# Shaping a minibinder against GrdX

The binding site on GrdX from Facklamia hominis poses a mixed chemical problem. Its helices place hydrophobic side chains beside acidic and basic ones, while a neighboring loop exposes backbone groups. A binder must cover the greasy surface without stranding polar atoms away from water. All structures and binding effects described here were calculated, with none measured.

Target sequence: MQIITNNPMVKEKIKSCPVEFIDGTYADVFKETKRLVVEERLVILTHPLSGSIKPNETYYKSILITTTQLQQIDMESLDLIDNALDVYEKFNKNRKTPQWTPQILEDFADIDLDLIENALSRIRFSPELRFK

Starting binder, 85 residues: SARERSLKLVLKLLERYPPEFKKEFLEALAEQLEYGVSYLESIISAKASVRFEARRKYGREEGEKLAKELRKVRDKVYRIFAAAQ

Predicted complex (target, then binder):
Amino acid sequence: MQIITNNPMVKEKIKSCPVEFIDGTYADVFKETKRLVVEERLVILTHPLSGSIKPNETYYKSILITTTQLQQIDMESLDLIDNALDVYEKFNKNRKTPQWTPQILEDFADIDLDLIENALSRIRFSPELRFK
Amino acid sequence: SARERSLKLVLKLLERYPPEFKKEFLEALAEQLEYGVSYLESIISAKASVRFEARRKYGREEGEKLAKELRKVRDKVYRIFAAAQ
Repeated sequence: MQIITNNPMVKEKIKSCPVEFIDGTYADVFKETKRLVVEERLVILTHPLSGSIKPNETYYKSILITTTQLQQIDMESLDLIDNALDVYEKFNKNRKTPQWTPQILEDFADIDLDLIENALSRIRFSPELRFK
Repeated sequence: SARERSLKLVLKLLERYPPEFKKEFLEALAEQLEYGVSYLESIISAKASVRFEARRKYGREEGEKLAKELRKVRDKVYRIFAAAQ
């Protein structure tokens, strides 16, 4: 499994699996994840909106996906990422992404790191806990 | 149920803290569930939101103290959900 993220703290600190770093926005993480689901037939392992209390205000996002391809597109993964993009677009219309201080950005980065570490621990503990 | 037992564990921990943390947890949980996030992931996200609030309002040291307690609860939550299969 691998992580798709725009969080530099995840890029720096996660050593236990491959990390694809996106030098871009929260939305760019969703767009690359959708590309991987559609073009590479990879499977989403964490809900894309997990940890996103207000999607237009959340600065960093990490998503856990497989490295092993299916023979066909995983329709559950496609539904997940399409719904997440729809939710994001609805909030983005208001253009209320705050200009966060460096300290608050670090807090967002730290919380996102915590969430993806929890996901790695959860799936390593029991793969059945993917979407319980 | 696993959902109810897990919720009770988090709320019991938060009873030892100002009531604003319980409010933050429940609001974040409700929002995550509204987005269609699974119950287990929603609990994990909501407790991370509480850690974020504790750090912002009471400083890094208090936030890390609460994070340590929340990790212990998380491990119990994982076991509850795994056993309920």

Each trial introduced mutations into the best design so far and was compared with it.

## Trial 1: E31Y, Q32L and E41P

With E31Y and Q32L in helix 2 and E41P in helix 3, predicted affinity fell sharply, and no reliable complex emerged. Binder E31 had only grazed target I53, but Q32 had hydrogen-bonded to the backbone of target L49 and G51. Binder E41 had bonded to the target's H47 backbone and paired with its R122. Leucine and proline cannot replace these polar side chains, though no single mutation could be blamed.

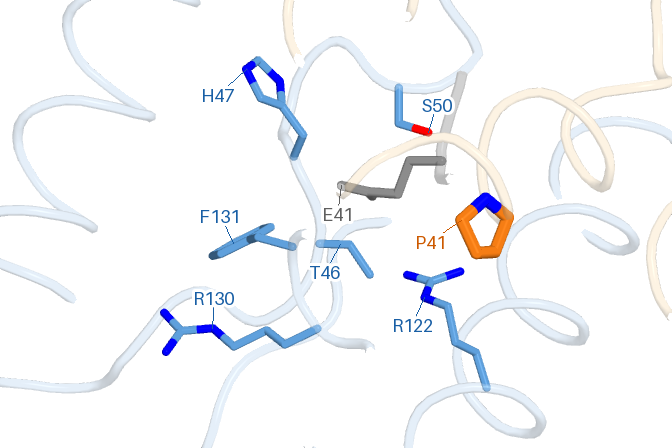
E41P laid onto the earlier pose near target H47, S50 and R122, with the old side chain gray, the new one orange and target residues blue. Only one of the repeated predictions is pictured each time, with dashes for its possible hydrogen bonds; the text goes by what most predictions agree on, which may be fewer bonds.

## Trial 2: Q32N, F81Y and Q85H

Combining Q32N with F81Y in helix 4 and Q85H at the C-terminus left predicted affinity about level, and the mutations were not kept. The shorter N32 retained only the backbone bond to target G51. Binder Y81 rested against target K132, which H85 merely brushed. Gains and losses may have canceled.

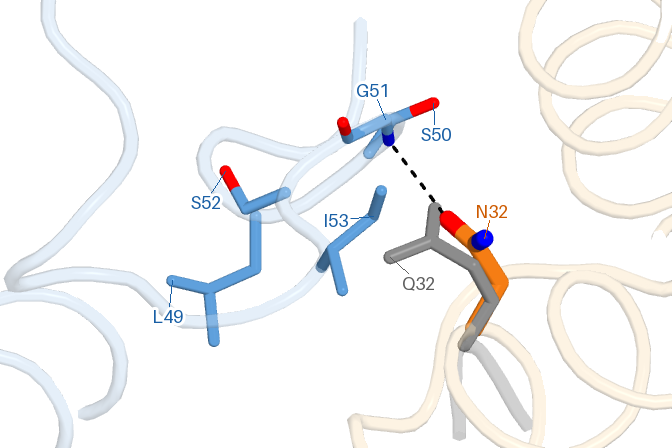
Q32N beside target L49, S50, G51, S52 and I53.

## Trial 3: L40A and R55K

The helix 3 pair L40A and R55K was disfavored by the calculation. Binder L40 had lain against target R122, L129 and K132, whereas alanine scarcely reached K132. Binder K55 preserved the salt bridges to target D107 and D110 but packed less against D107. Lost nonpolar contact was a plausible cause.

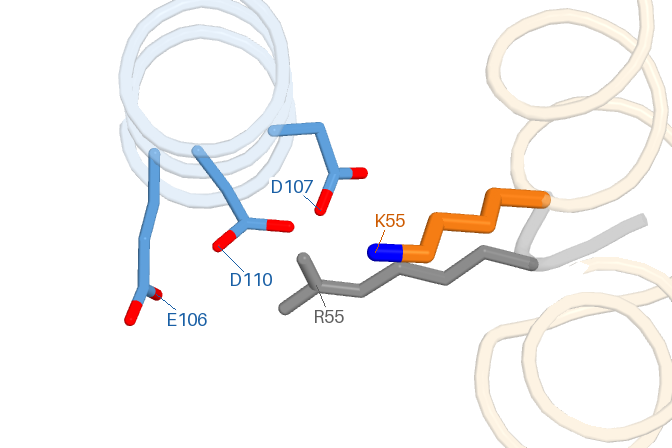
R55K with target E106, D107 and D110.

## Trial 4: F81W

Predicted affinity fell steeply with F81W alone. Binder F81 had made only glancing contact with target L129, and the variant could not be placed with confidence. So slight a contact did not explain the result, although the larger ring may have been hard to accommodate.

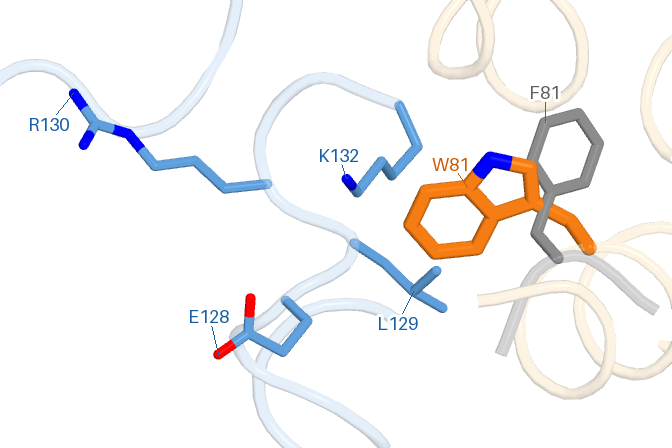
F81W laid onto the earlier pose near target E128, L129, R130 and K132.

## Trial 5: V37A, Y39F and Q85N

Together, V37A in the loop before helix 3, Y39F in that helix and Q85N lowered predicted affinity. Binder V37 had covered target H47, L49 and S50, but alanine reached only H47. Position 39 stayed marginal, while N85 gained hydrogen bonds to target E128 and K132. These terminal bonds apparently failed to offset the lost packing.

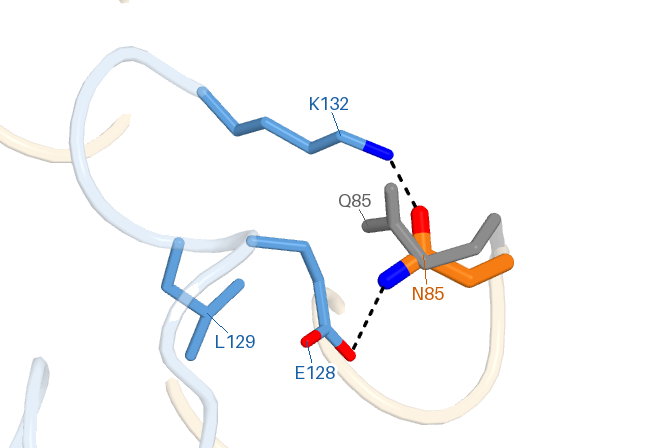
Q85N beside target E128, L129 and K132.

## Trial 6: S38G

The calculation strongly disfavored the loop mutation S38G. Binder S38 had nestled against target F131 and K132 and hydrogen-bonded to the latter's backbone. With glycine, no dependable binding arrangement was found. Removing the side chain probably both sacrificed these contacts and loosened the loop.

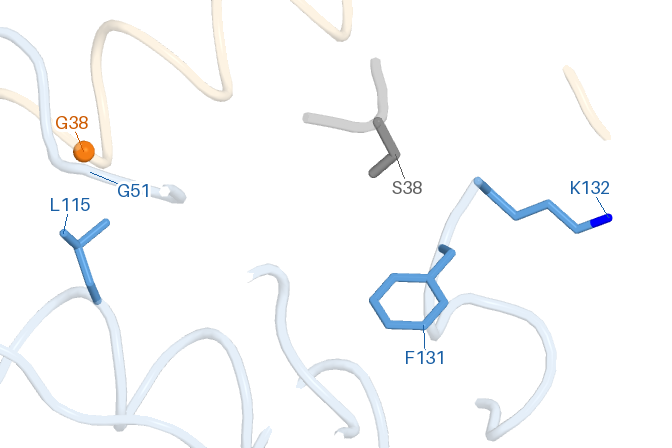
S38G laid onto the earlier pose, with target G51, L115, F131 and K132.

## Trial 7: Q32T

Predicted affinity fell when Q32T was tested alone. Threonine made no lasting target contact, giving up glutamine's backbone bonds to target L49 and G51 and its packing with S50 and I53. Since asparagine had retained one bond, this position seemed to need an amide with enough reach.

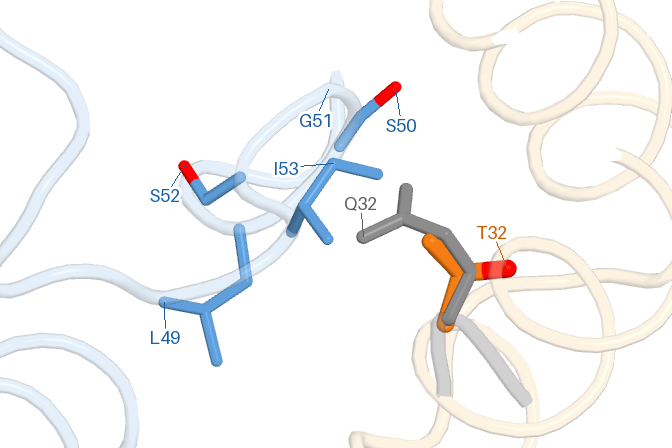
Q32T facing the target loop from L49 to I53.

## Trial 8: V37I, S38K and E41K

A large fall in predicted affinity followed V37I, S38K and E41K, and the complex became uncertain. Isoleucine added bulk where valine had met target H47, L49 and S50. The lysines replaced a serine beside target K132 and a glutamate paired with target R122. Charge repulsion was a reasonable suspect, but the mutations were not separated.

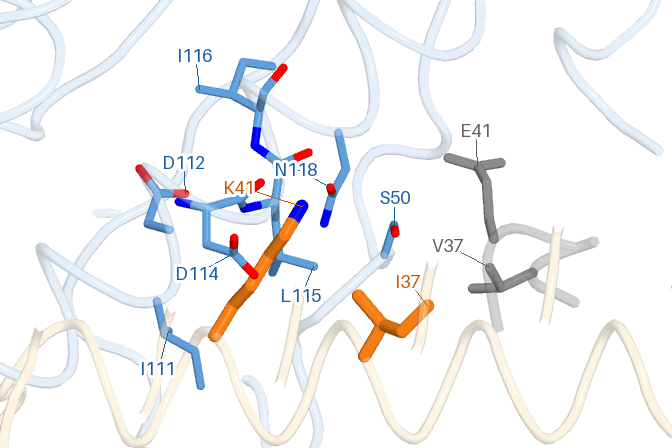
E41K and V37I laid onto the earlier pose, with target residues including S50, I111, D114, L115 and N118.

## Trial 9: A48G

A48G, in the middle of helix 3, was heavily disfavored by the calculation. The alanine methyl group had sat against target I111 and L115, and the glycine variant had no trustworthy pose. Glycine removes that hydrophobic contact and tends to destabilize helices, so either effect could have contributed.

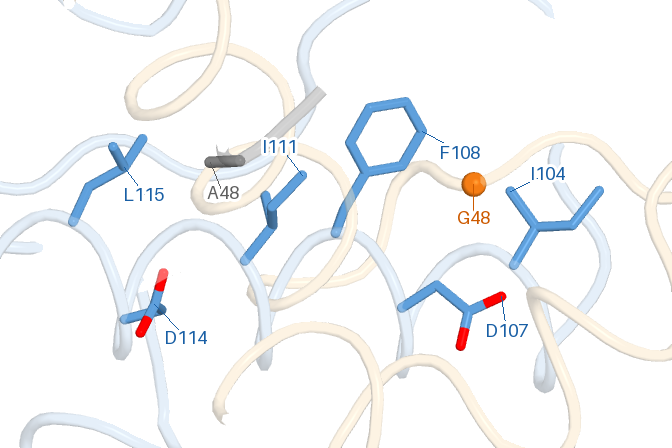
A48G laid onto the earlier pose near target F108, I111, D114 and L115.

## Trial 10: R74E

Predicted affinity rose with R74E in helix 4, giving a new best design so far. Both side chains hydrogen-bonded to target N118. Elsewhere, binder R51 gained contact with target I111 and binder Q85 with target L129 and K132, while binder E41 lost its bridge to target R122. These shifts offered no clear explanation, though glutamate may have eased crowding among the binder's positive charges.

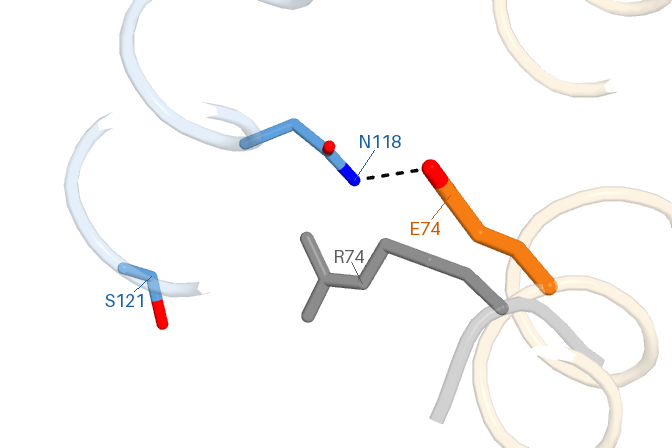
R74E beside target N118 and S121.

## Trial 11: F52L

F52L in helix 3 made little difference to predicted affinity and was not adopted. Leucine maintained contact with target D107 and F108 but lost I111. A hydrophobic side chain without an aromatic ring therefore seemed adequate here.

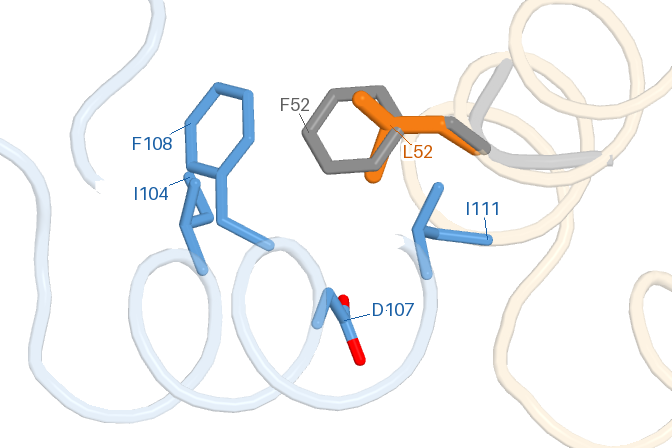
F52L with target I104, D107, F108 and I111.

## Trial 12: R56D and E74D

With R56D in helix 3 and E74D, predicted affinity fell. Binder position 56 lost its faint contact with target I104, and D74 lost the hydrogen bond to target N118. Aspartate may have been too short at 74, and at 56 it may have been unwelcome near the target's acidic helix.

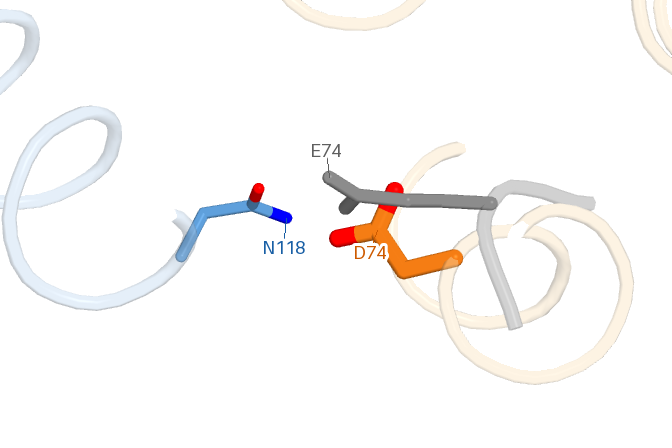
E74D near target N118.

## Trial 13: L40Q

L40Q brought a steep fall in predicted affinity. Glutamine still touched target R122 but lost L129 and the main-chain hydrogen bond with K132. Nearby, binder Y35 lost contact with target P55 and F91, and binder V37 with target L49. Together with trial 3, this suggested that position 40 needed hydrophobic bulk to seat the region.

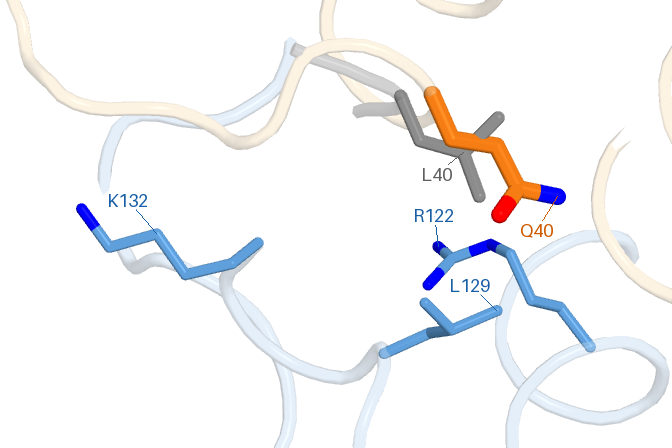
L40Q with target R122, L129 and K132.

## Trial 14: A82V

The calculation favored A82V, late in helix 4, and it was carried forward alongside R74E. Valine itself only skimmed target S126 and L129, but binder Y78 gained packing with target S126 and binder F81 with target L129. The extra bulk may have helped settle the helix end.

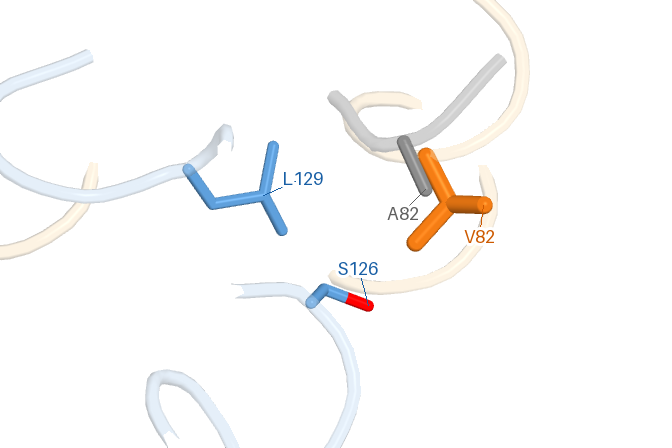
A82V near target S126 and L129.

## Trial 15: E74R

Restoring arginine through E74R made predicted affinity fall, so glutamate stayed. The bond to target N118 persisted and binder E41 regained target R122, but binder Y78 and F81 lost their contacts with target S126 and L129, respectively. As in trial 10, arginine did less well while binder K47 and R51 were present.

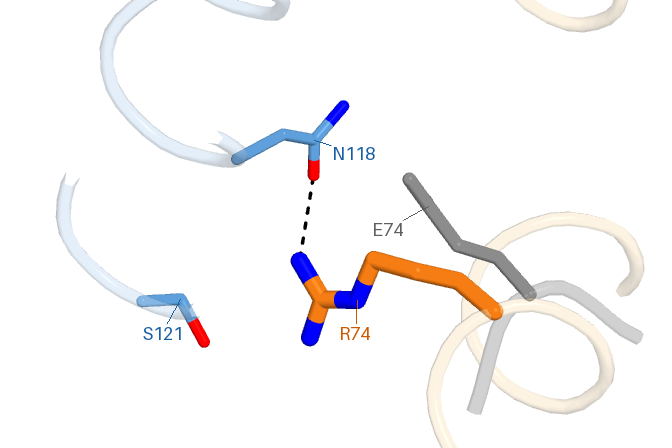
E74R with target N118 and S121.

## Trial 16: L26K, R51I and Y78F

Predicted affinity rose with L26K in helix 2, R51I in helix 3 and Y78F in helix 4, and all three were retained. Position 26 stayed off the interface. Binder I51 gave up salt bridges to target D110 and D114 but still met I111. Binder F78 traded its contacts with target S126, including a hydrogen bond, for packing with F125, while keeping R122 and L129. Better hydrophobic fit was plausible, but no mutation could be credited alone.

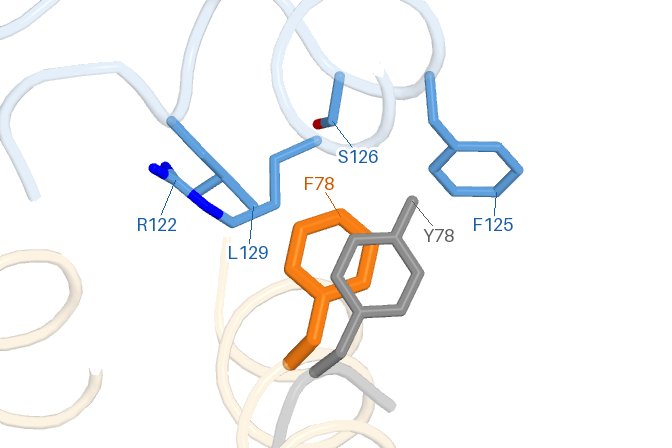
Y78F among target R122, F125, S126 and L129.

## Trial 17: K47G and E74R

K47G in helix 3, paired with E74R, was favored by the calculation, and both were kept. Glycine lost the lysine's salt bridge to target D114. Binder R74 now formed that bridge and lay against target N118 rather than hydrogen-bonding to it. Arginine may have become useful because binder K47 and R51 no longer competed for D114, although K47G was never tested alone.

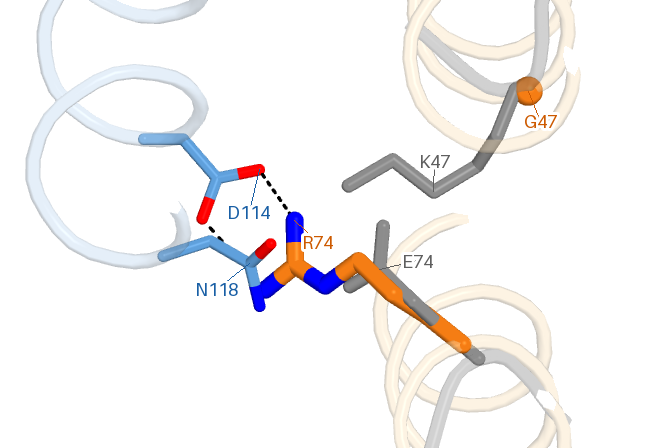
E74R and K47G near target D114 and N118.

## The resulting design

The design from trial 17 was the overall best, with a confidently modelled interface and predicted affinity far above that of the start. It carried L26K, K47G, R51I, Y78F and A82V, with position 74 back at arginine.

Final sequence: SARERSLKLVLKLLERYPPEFKKEFKEALAEQLEYGVSYLESIISAGASVIFEARRKYGREEGEKLAKELRKVRDKVFRIFVAAQ

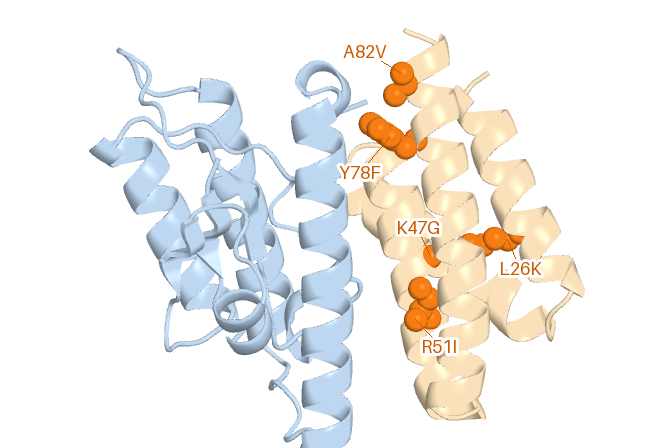
The final complex, with the target pale blue, the binder pale orange and side chains differing from the start as orange spheres.

## What the predictions favored at this site

At the target's H47 to I53 loop, the predictions favored precise polar contacts: a long amide at binder 32, supported in the model by E41 and S45, with Y35 and V37 providing packing. Binder S38 and a sizable hydrophobic residue at 40 suited the target's C-terminal end, and A48 supplied a small nonpolar contact with target L115. Position 52 accepted phenylalanine or leucine, while F78 and V82 covered the patch around target F125 and L129.

The target's E106, D107, D110 and D114 were met by arginines at binder 55, 60, 71 and 74. Charge depended on context, however: glutamate was preferred at 74 while K47 and R51 remained, and arginine came back favorably in a design lacking both.

The clearest changes to avoid, according to the predictions, were glycine at binder 38 or 48, threonine at 32, glutamine at 40 and tryptophan at 81.